Interviewer: How does an antibody grip a surface where greasy side chains and exposed backbone lie among charges of both signs? That is the problem posed by this site on a helix-hairpin-helix DNA-binding motif class 1 domain-containing protein from Streptosporangiales.

The target is: MTIHITGKVRDPGVLALPIGSRVVDAITAAGGIKKGADPGPLNLARRLVDGEQIIVGLPPPPGSHPITAPATTNILSLNSATPDQLEQLPGVGEVLAQRIIEYRDTHGGFQSVEQLREVSGIGERKYAEIKDKVSP

The starting antibody Fv is: VH: EVQLVQSGAEVKKPGSSVKVSCKASGYTFTDYAMSWVRQAPGQGLEWMGEIIIITGITYYAQKFQGRVTITADESTSTAYMELSSLRSEDTAVYYCARVDILIPVIDYWGQGTLVTVSS VL: NFMLTQPHSVSESPGKTVTISCTRSSGSIEKYGVQWYQQRPGSAPTTVIYRDDIRHSGVPDRFSGSIDSSSNSASLTISGLKTEDEADYYCQSGKPQPPEYVFGGGTKLTVL

Designer: Every structure and binding outcome here is a computer prediction, with nothing measured. Numbering runs sequentially along each chain. Binder residues carry VH or VL, and the rest belong to the target. Each step is compared with the parent, the best design so far.

Interviewer: VH L102 in CDR-H3 touches I27 and L44 and shares a backbone hydrogen bond with I33. VL R51 in CDR-L2, near R10, rests on K35 and bonds to the backbone of I33 and K34. What would you anticipate from VH L102I with VL R51E?

Designer: Essentially no change in predicted binding, so the parent stays. The variant's pose is too uncertain to explain why, and the two effects cannot be separated.

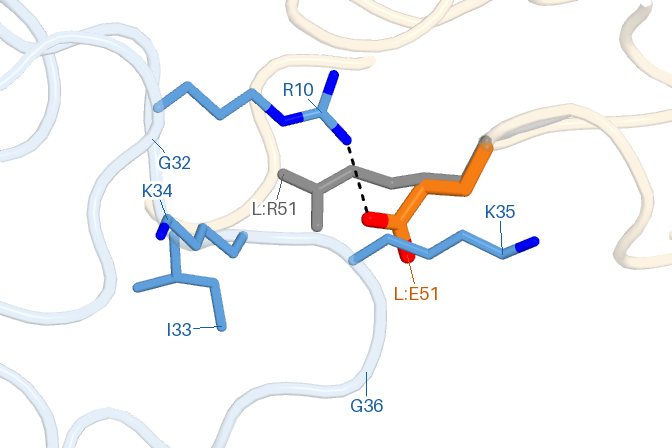
VL R51E near R10, I33, K34 and K35, with the old side chain gray, the new one orange and target residues blue. Dashes in these pictures mark polar contacts in a single prediction; the description keeps to bonds found in a majority of the models.

Interviewer: VH P104 in CDR-H3 lies against G31 and G32. Would VH P104R strengthen the grip?

Designer: Yes, predicted binding strengthens, and the edit is kept. Arginine lies against T28 and G31, while VH I52 gains V24, VH Y59 gains T28 and VH L102 loses I27. The longer side chain probably helps the loop reach the target helix.

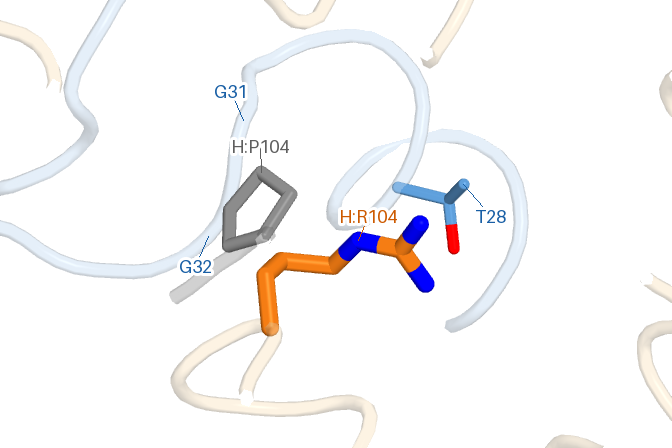
VH P104R beside T28, G31 and G32.

Interviewer: VH T55 in CDR-H2 touches R22 and hydrogen-bonds to D25, while VL Y32 in CDR-L1 makes a backbone hydrogen bond to R10. Would VH T55Y with VL Y32V help or hurt?

Designer: Hurt, badly, in the prediction, so both are dropped. No reliable pose emerges. A tyrosine ring may be too bulky beside D25, but either edit could be responsible.

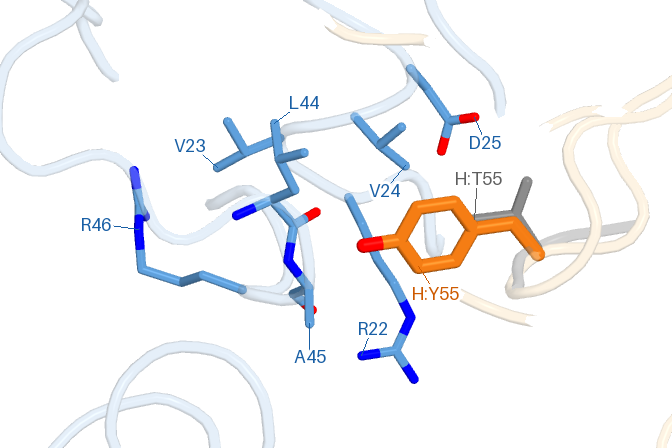
VH T55Y laid onto the parent's pose, near R22, V24 and D25.

Interviewer: Back to the arginine resting on T28 and G31. Does VH R104H weaken binding?

Designer: Yes, predicted binding falls sharply, and arginine stays. The pose is uncertain, but histidine, like proline, may lack the necessary reach and flexibility. It is also mostly neutral, so charge could matter too.

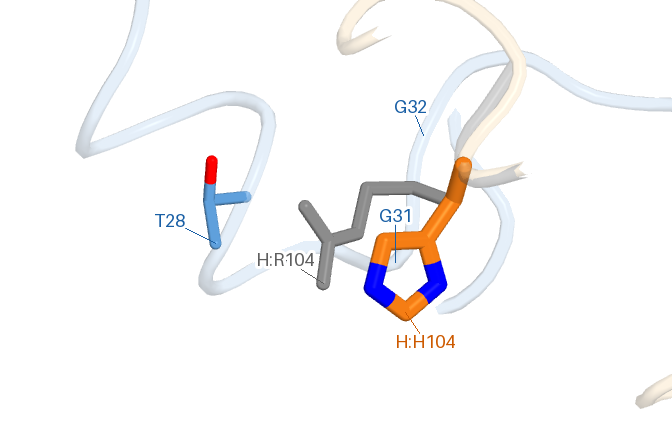
VH R104H laid onto the parent's pose, beside T28, G31 and G32.

Interviewer: VH E50 in CDR-H2 only grazes T28. What would you expect from VH E50G?

Designer: A large decline in computed binding, so glutamate remains. There is no dependable pose, and so faint a contact doesn't explain the loss. The side chain may support the binder's own loops.

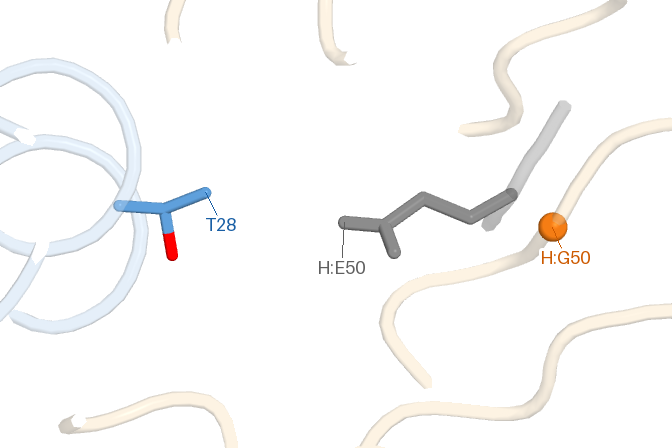
VH E50G near T28.

Interviewer: VL K95 in CDR-L3 has no lasting contact with the target. Would VL K95G tighten the grip?

Designer: Yes, predicted binding is far stronger, and this becomes the parent. The pose shifts, and the glycine makes a backbone hydrogen bond to R10. VL Y32 trades its own bond to R10 for packing, VH I101 reaches L44 and VL P98 reaches A29. VL P96 leaves D11, and VL R51 no longer sits near the like charge of R10. Removing a long, positive side chain plausibly lets the loop settle beside that target arginine.

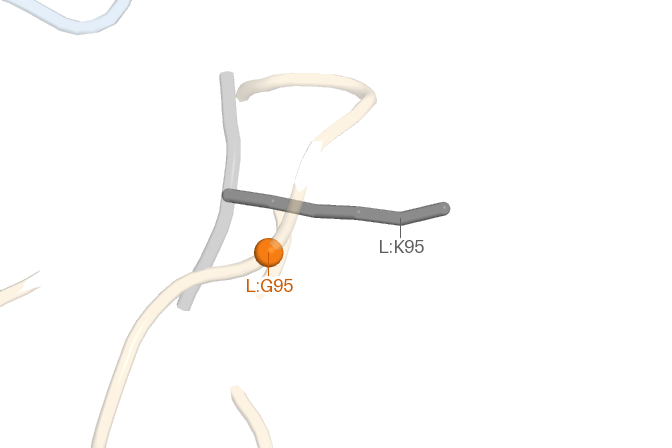
VL K95G, with the old binder laid onto the new pose and no target residue close enough to draw.

Interviewer: VH T55 sits against both R22 and D25, hydrogen-bonding to the latter. Would VH T55E help or hurt the interaction?

Designer: It hurts the modelled interaction greatly and is discarded. Glutamate forms a salt bridge with R22 but puts negative charge next to D25. VH I57 also loses D25, and VH I101 loses L44. Replacing a hydrogen bond with repulsion probably costs more than the bridge returns.

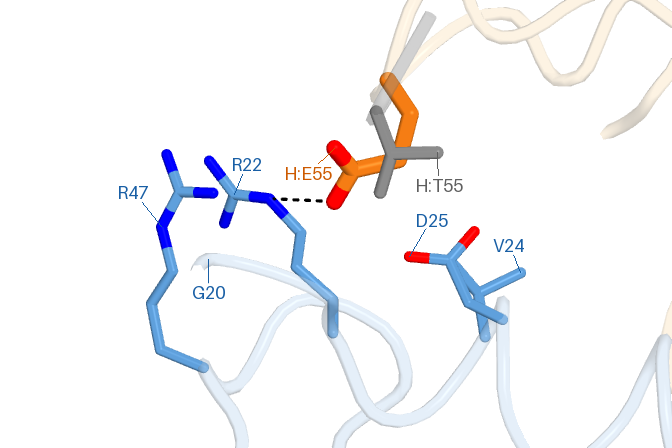
VH T55E near R22, V24 and D25.

Interviewer: VL D53 in CDR-L2 forms a salt bridge with K35. Does VL D53Q weaken binding?

Designer: Yes, it is predicted to, so aspartate stays. Glutamine merely brushes K35. A neutral amide apparently cannot replace the charge pair, even with the acidic VL D52 next door.

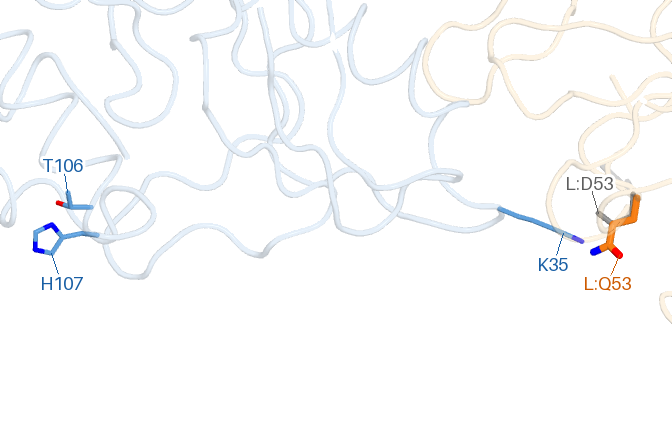
VL D53Q with K35, T106 and H107.

Interviewer: VH Y59 in CDR-H2 leans on T28, and VL G95 has its backbone bond to R10. What would you anticipate from VH Y59T with VL G95W?

Designer: A steep decline in predicted binding, and neither is kept. Without a trustworthy pose, the cause is open. Threonine may fall short of T28, or tryptophan may crowd a loop that fared better with glycine than with lysine.

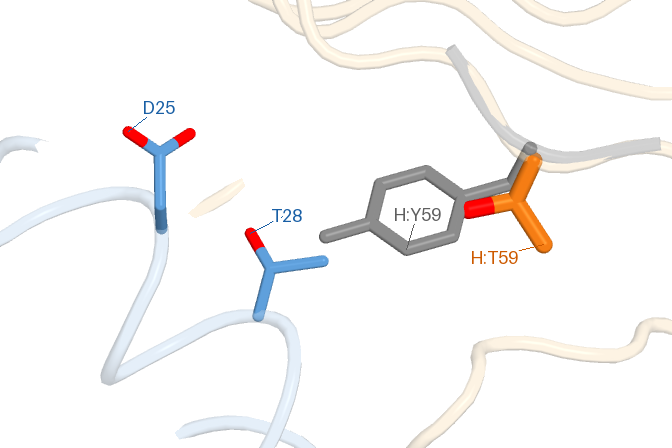
VH Y59T laid onto the parent's pose, near D25 and T28.

Interviewer: VL P98 in CDR-L3 nestles against A29 and G31. Would VL P98I strengthen the binder's hold?

Designer: No, the computed hold is much weaker, so proline stays. Isoleucine keeps both contacts and adds A30, but VH I101 loses L44, VL K31 loses R10 and VL P99 loses T28. Proline restricts the backbone, and may hold a loop shape on which other contacts depend.

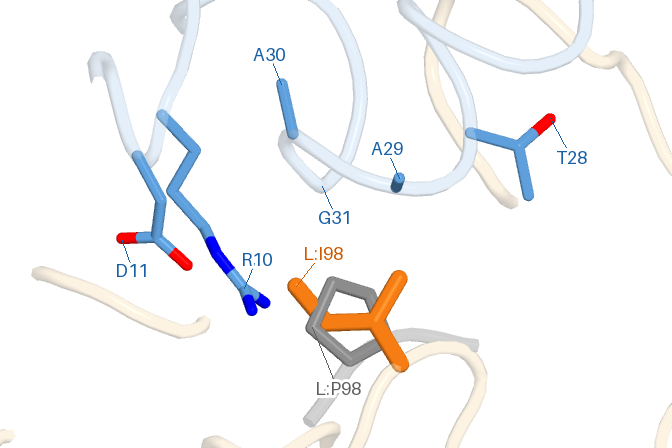
VL P98I beside T28, A29, A30 and G31.

Interviewer: VH I101 in CDR-H3 touches V24 and L44, and VL D53 pairs with K35. Would VH I101Y with VL D53P help or hurt?

Designer: Hurt, by the prediction, and the parent stands. Tyrosine still touches V24 and L44, while proline makes no stable contact. The lost salt bridge is a likely cause, given the glutamine result, though tyrosine's own effect is unknown.

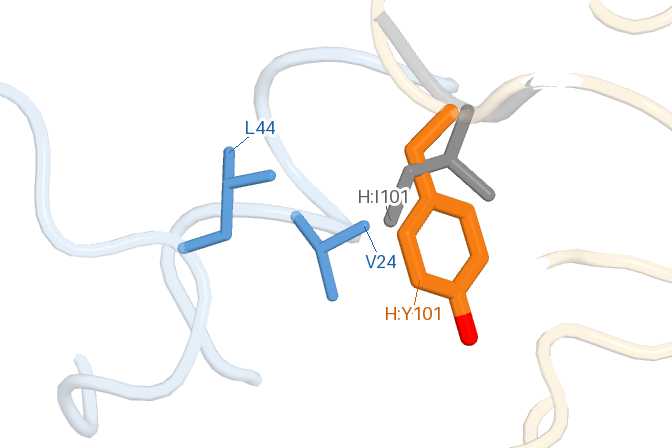
VH I101Y beside V24 and L44.

Interviewer: VL I54 in CDR-L2 makes no consistent target contact. Does VL I54T weaken binding?

Designer: No, predicted binding looks unaffected, and the edit is not carried forward. Threonine doesn't engage the target either, which probably explains the tolerance.

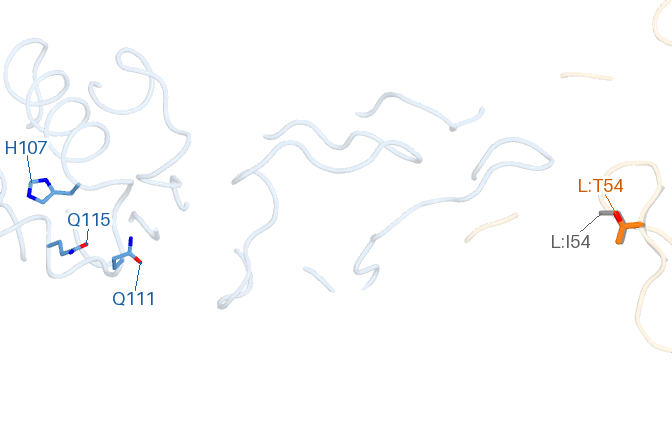
VL I54T with H107, Q111 and Q115.

Interviewer: VL Y32 now rests against R10. What outcome would you expect from VL Y32E?

Designer: A large drop in modelled binding, so tyrosine stays. The glutamate makes a backbone hydrogen bond to R10 but lies near the negative D11. VL G95 loses its bond to R10, VL K31 loses its packing there, and VL R51 again approaches R10's like charge. As at VH 55, an acid beside a target arginine seems to suffer from the neighbouring aspartate.

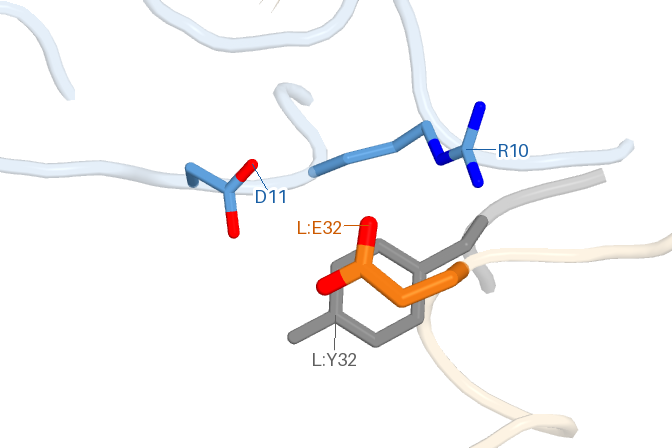
VL Y32E beside R10 and D11.

Interviewer: VH I52 in CDR-H2 contacts V24 and T28 on the helix. Would VH I52T strengthen the grip?

Designer: Yes, predicted binding improves, giving a new parent. Threonine keeps V24 and gives up T28, and VH I101 loses L44. Those losses don't explain a gain, though a smaller, more polar residue may sit more comfortably near D25.

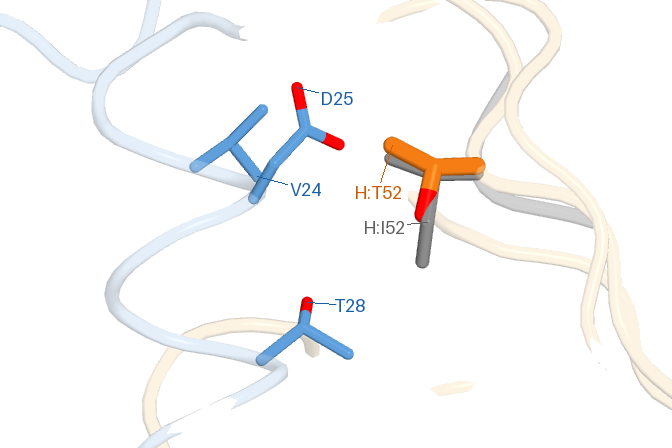
VH I52T near V24, D25 and T28.

Interviewer: In CDR-H3, VH I101 touches V24 and VH I103 touches I33. Would VH I101V with VH I103L help or hurt?

Designer: Help, according to the prediction, and both are kept. Each holds its partner, and VH L102 between them gains packing against I33. The reshaped loop may fit this hydrophobic patch better, but neither edit can take the credit alone.

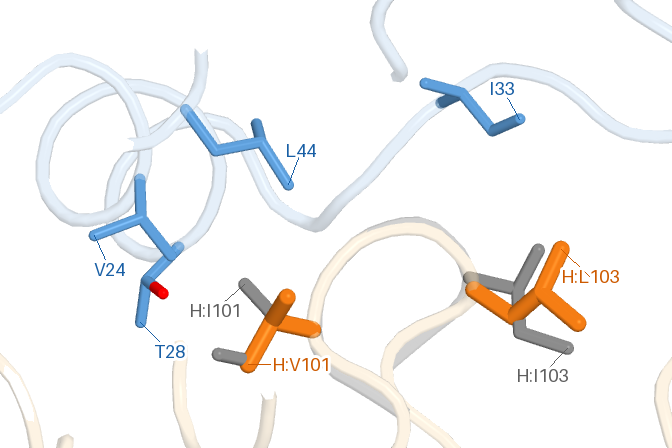
VH I101V and VH I103L with V24, T28, I33 and L44.

Interviewer: VH T55 still lies against R22 and D25, with its hydrogen bond to D25. Does VH T55S weaken binding?

Designer: No, it strengthens predicted binding and joins the parent. Serine keeps the R22 contact and the hydrogen bond but no longer presses on D25, and VH R104 loses G31. The hydroxyl seems to be the useful part, and shedding the methyl may ease its fit.

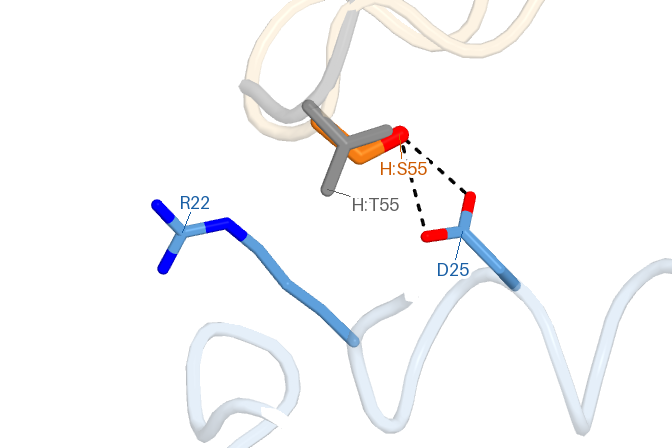
VH T55S beside R22 and D25, with the old binder laid onto the new pose.

Interviewer: VH I54 in CDR-H2 sits against R22 and A45. What would you anticipate from VH I54W?

Designer: A decline in computed binding, so isoleucine stays. Tryptophan touches the same residues, but VH S55 loses R22. The large ring may disturb its neighbour without adding anything.

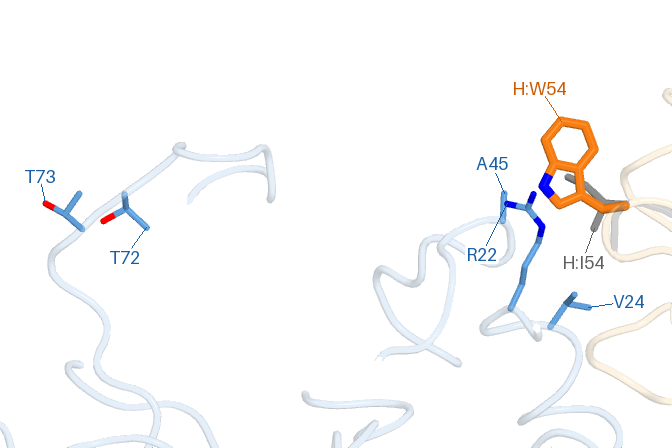
VH I54W near R22, V24 and A45.

Interviewer: Which design ranks highest overall?

Designer: The one carrying VH I52T, VH T55S, VH I101V, VH I103L, VH P104R and VL K95G. It is predicted to bind far better than the start, with a confidently modelled interface.

Its sequence is: VH: EVQLVQSGAEVKKPGSSVKVSCKASGYTFTDYAMSWVRQAPGQGLEWMGEITIISGITYYAQKFQGRVTITADESTSTAYMELSSLRSEDTAVYYCARVDVLLRVIDYWGQGTLVTVSS VL: NFMLTQPHSVSESPGKTVTISCTRSSGSIEKYGVQWYQQRPGSAPTTVIYRDDIRHSGVPDRFSGSIDSSSNSASLTISGLKTEDEADYYCQSGGPQPPEYVFGGGTKLTVL

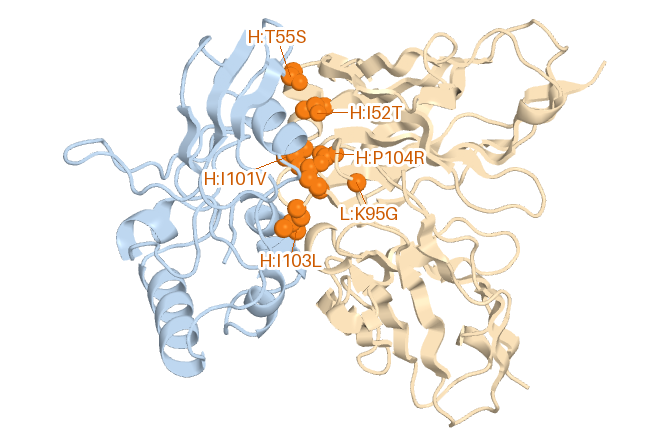
The whole final complex, with the target pale blue, the binder pale orange and side chains that differ from the start as orange spheres.

Interviewer: So what does this target want from a binder?

Designer: The predictions favor modest aliphatic side chains at VH 101 to 103, covering V24, I27, I33 and L44, with a backbone bond to I33. They favor arginine at VH 104, which joins VH Y59 on T28. CDR-H2 does best with threonine at VH 52, isoleucine at VH 54, a small hydroxyl at VH 55 for D25, and VH E50 left in place.

In VL, they favor glycine at 95 and tyrosine at 32 for R10, proline at 98 against the helix, and an acid at 53 for K35. VL D52 also pairs with K35, and VL K31 with D11, though neither is varied. They disfavor acids at VH 55 and VL 32, where a target arginine has an aspartate beside it, as well as a bulky ring at VH 54 and losing the charge at VL 53.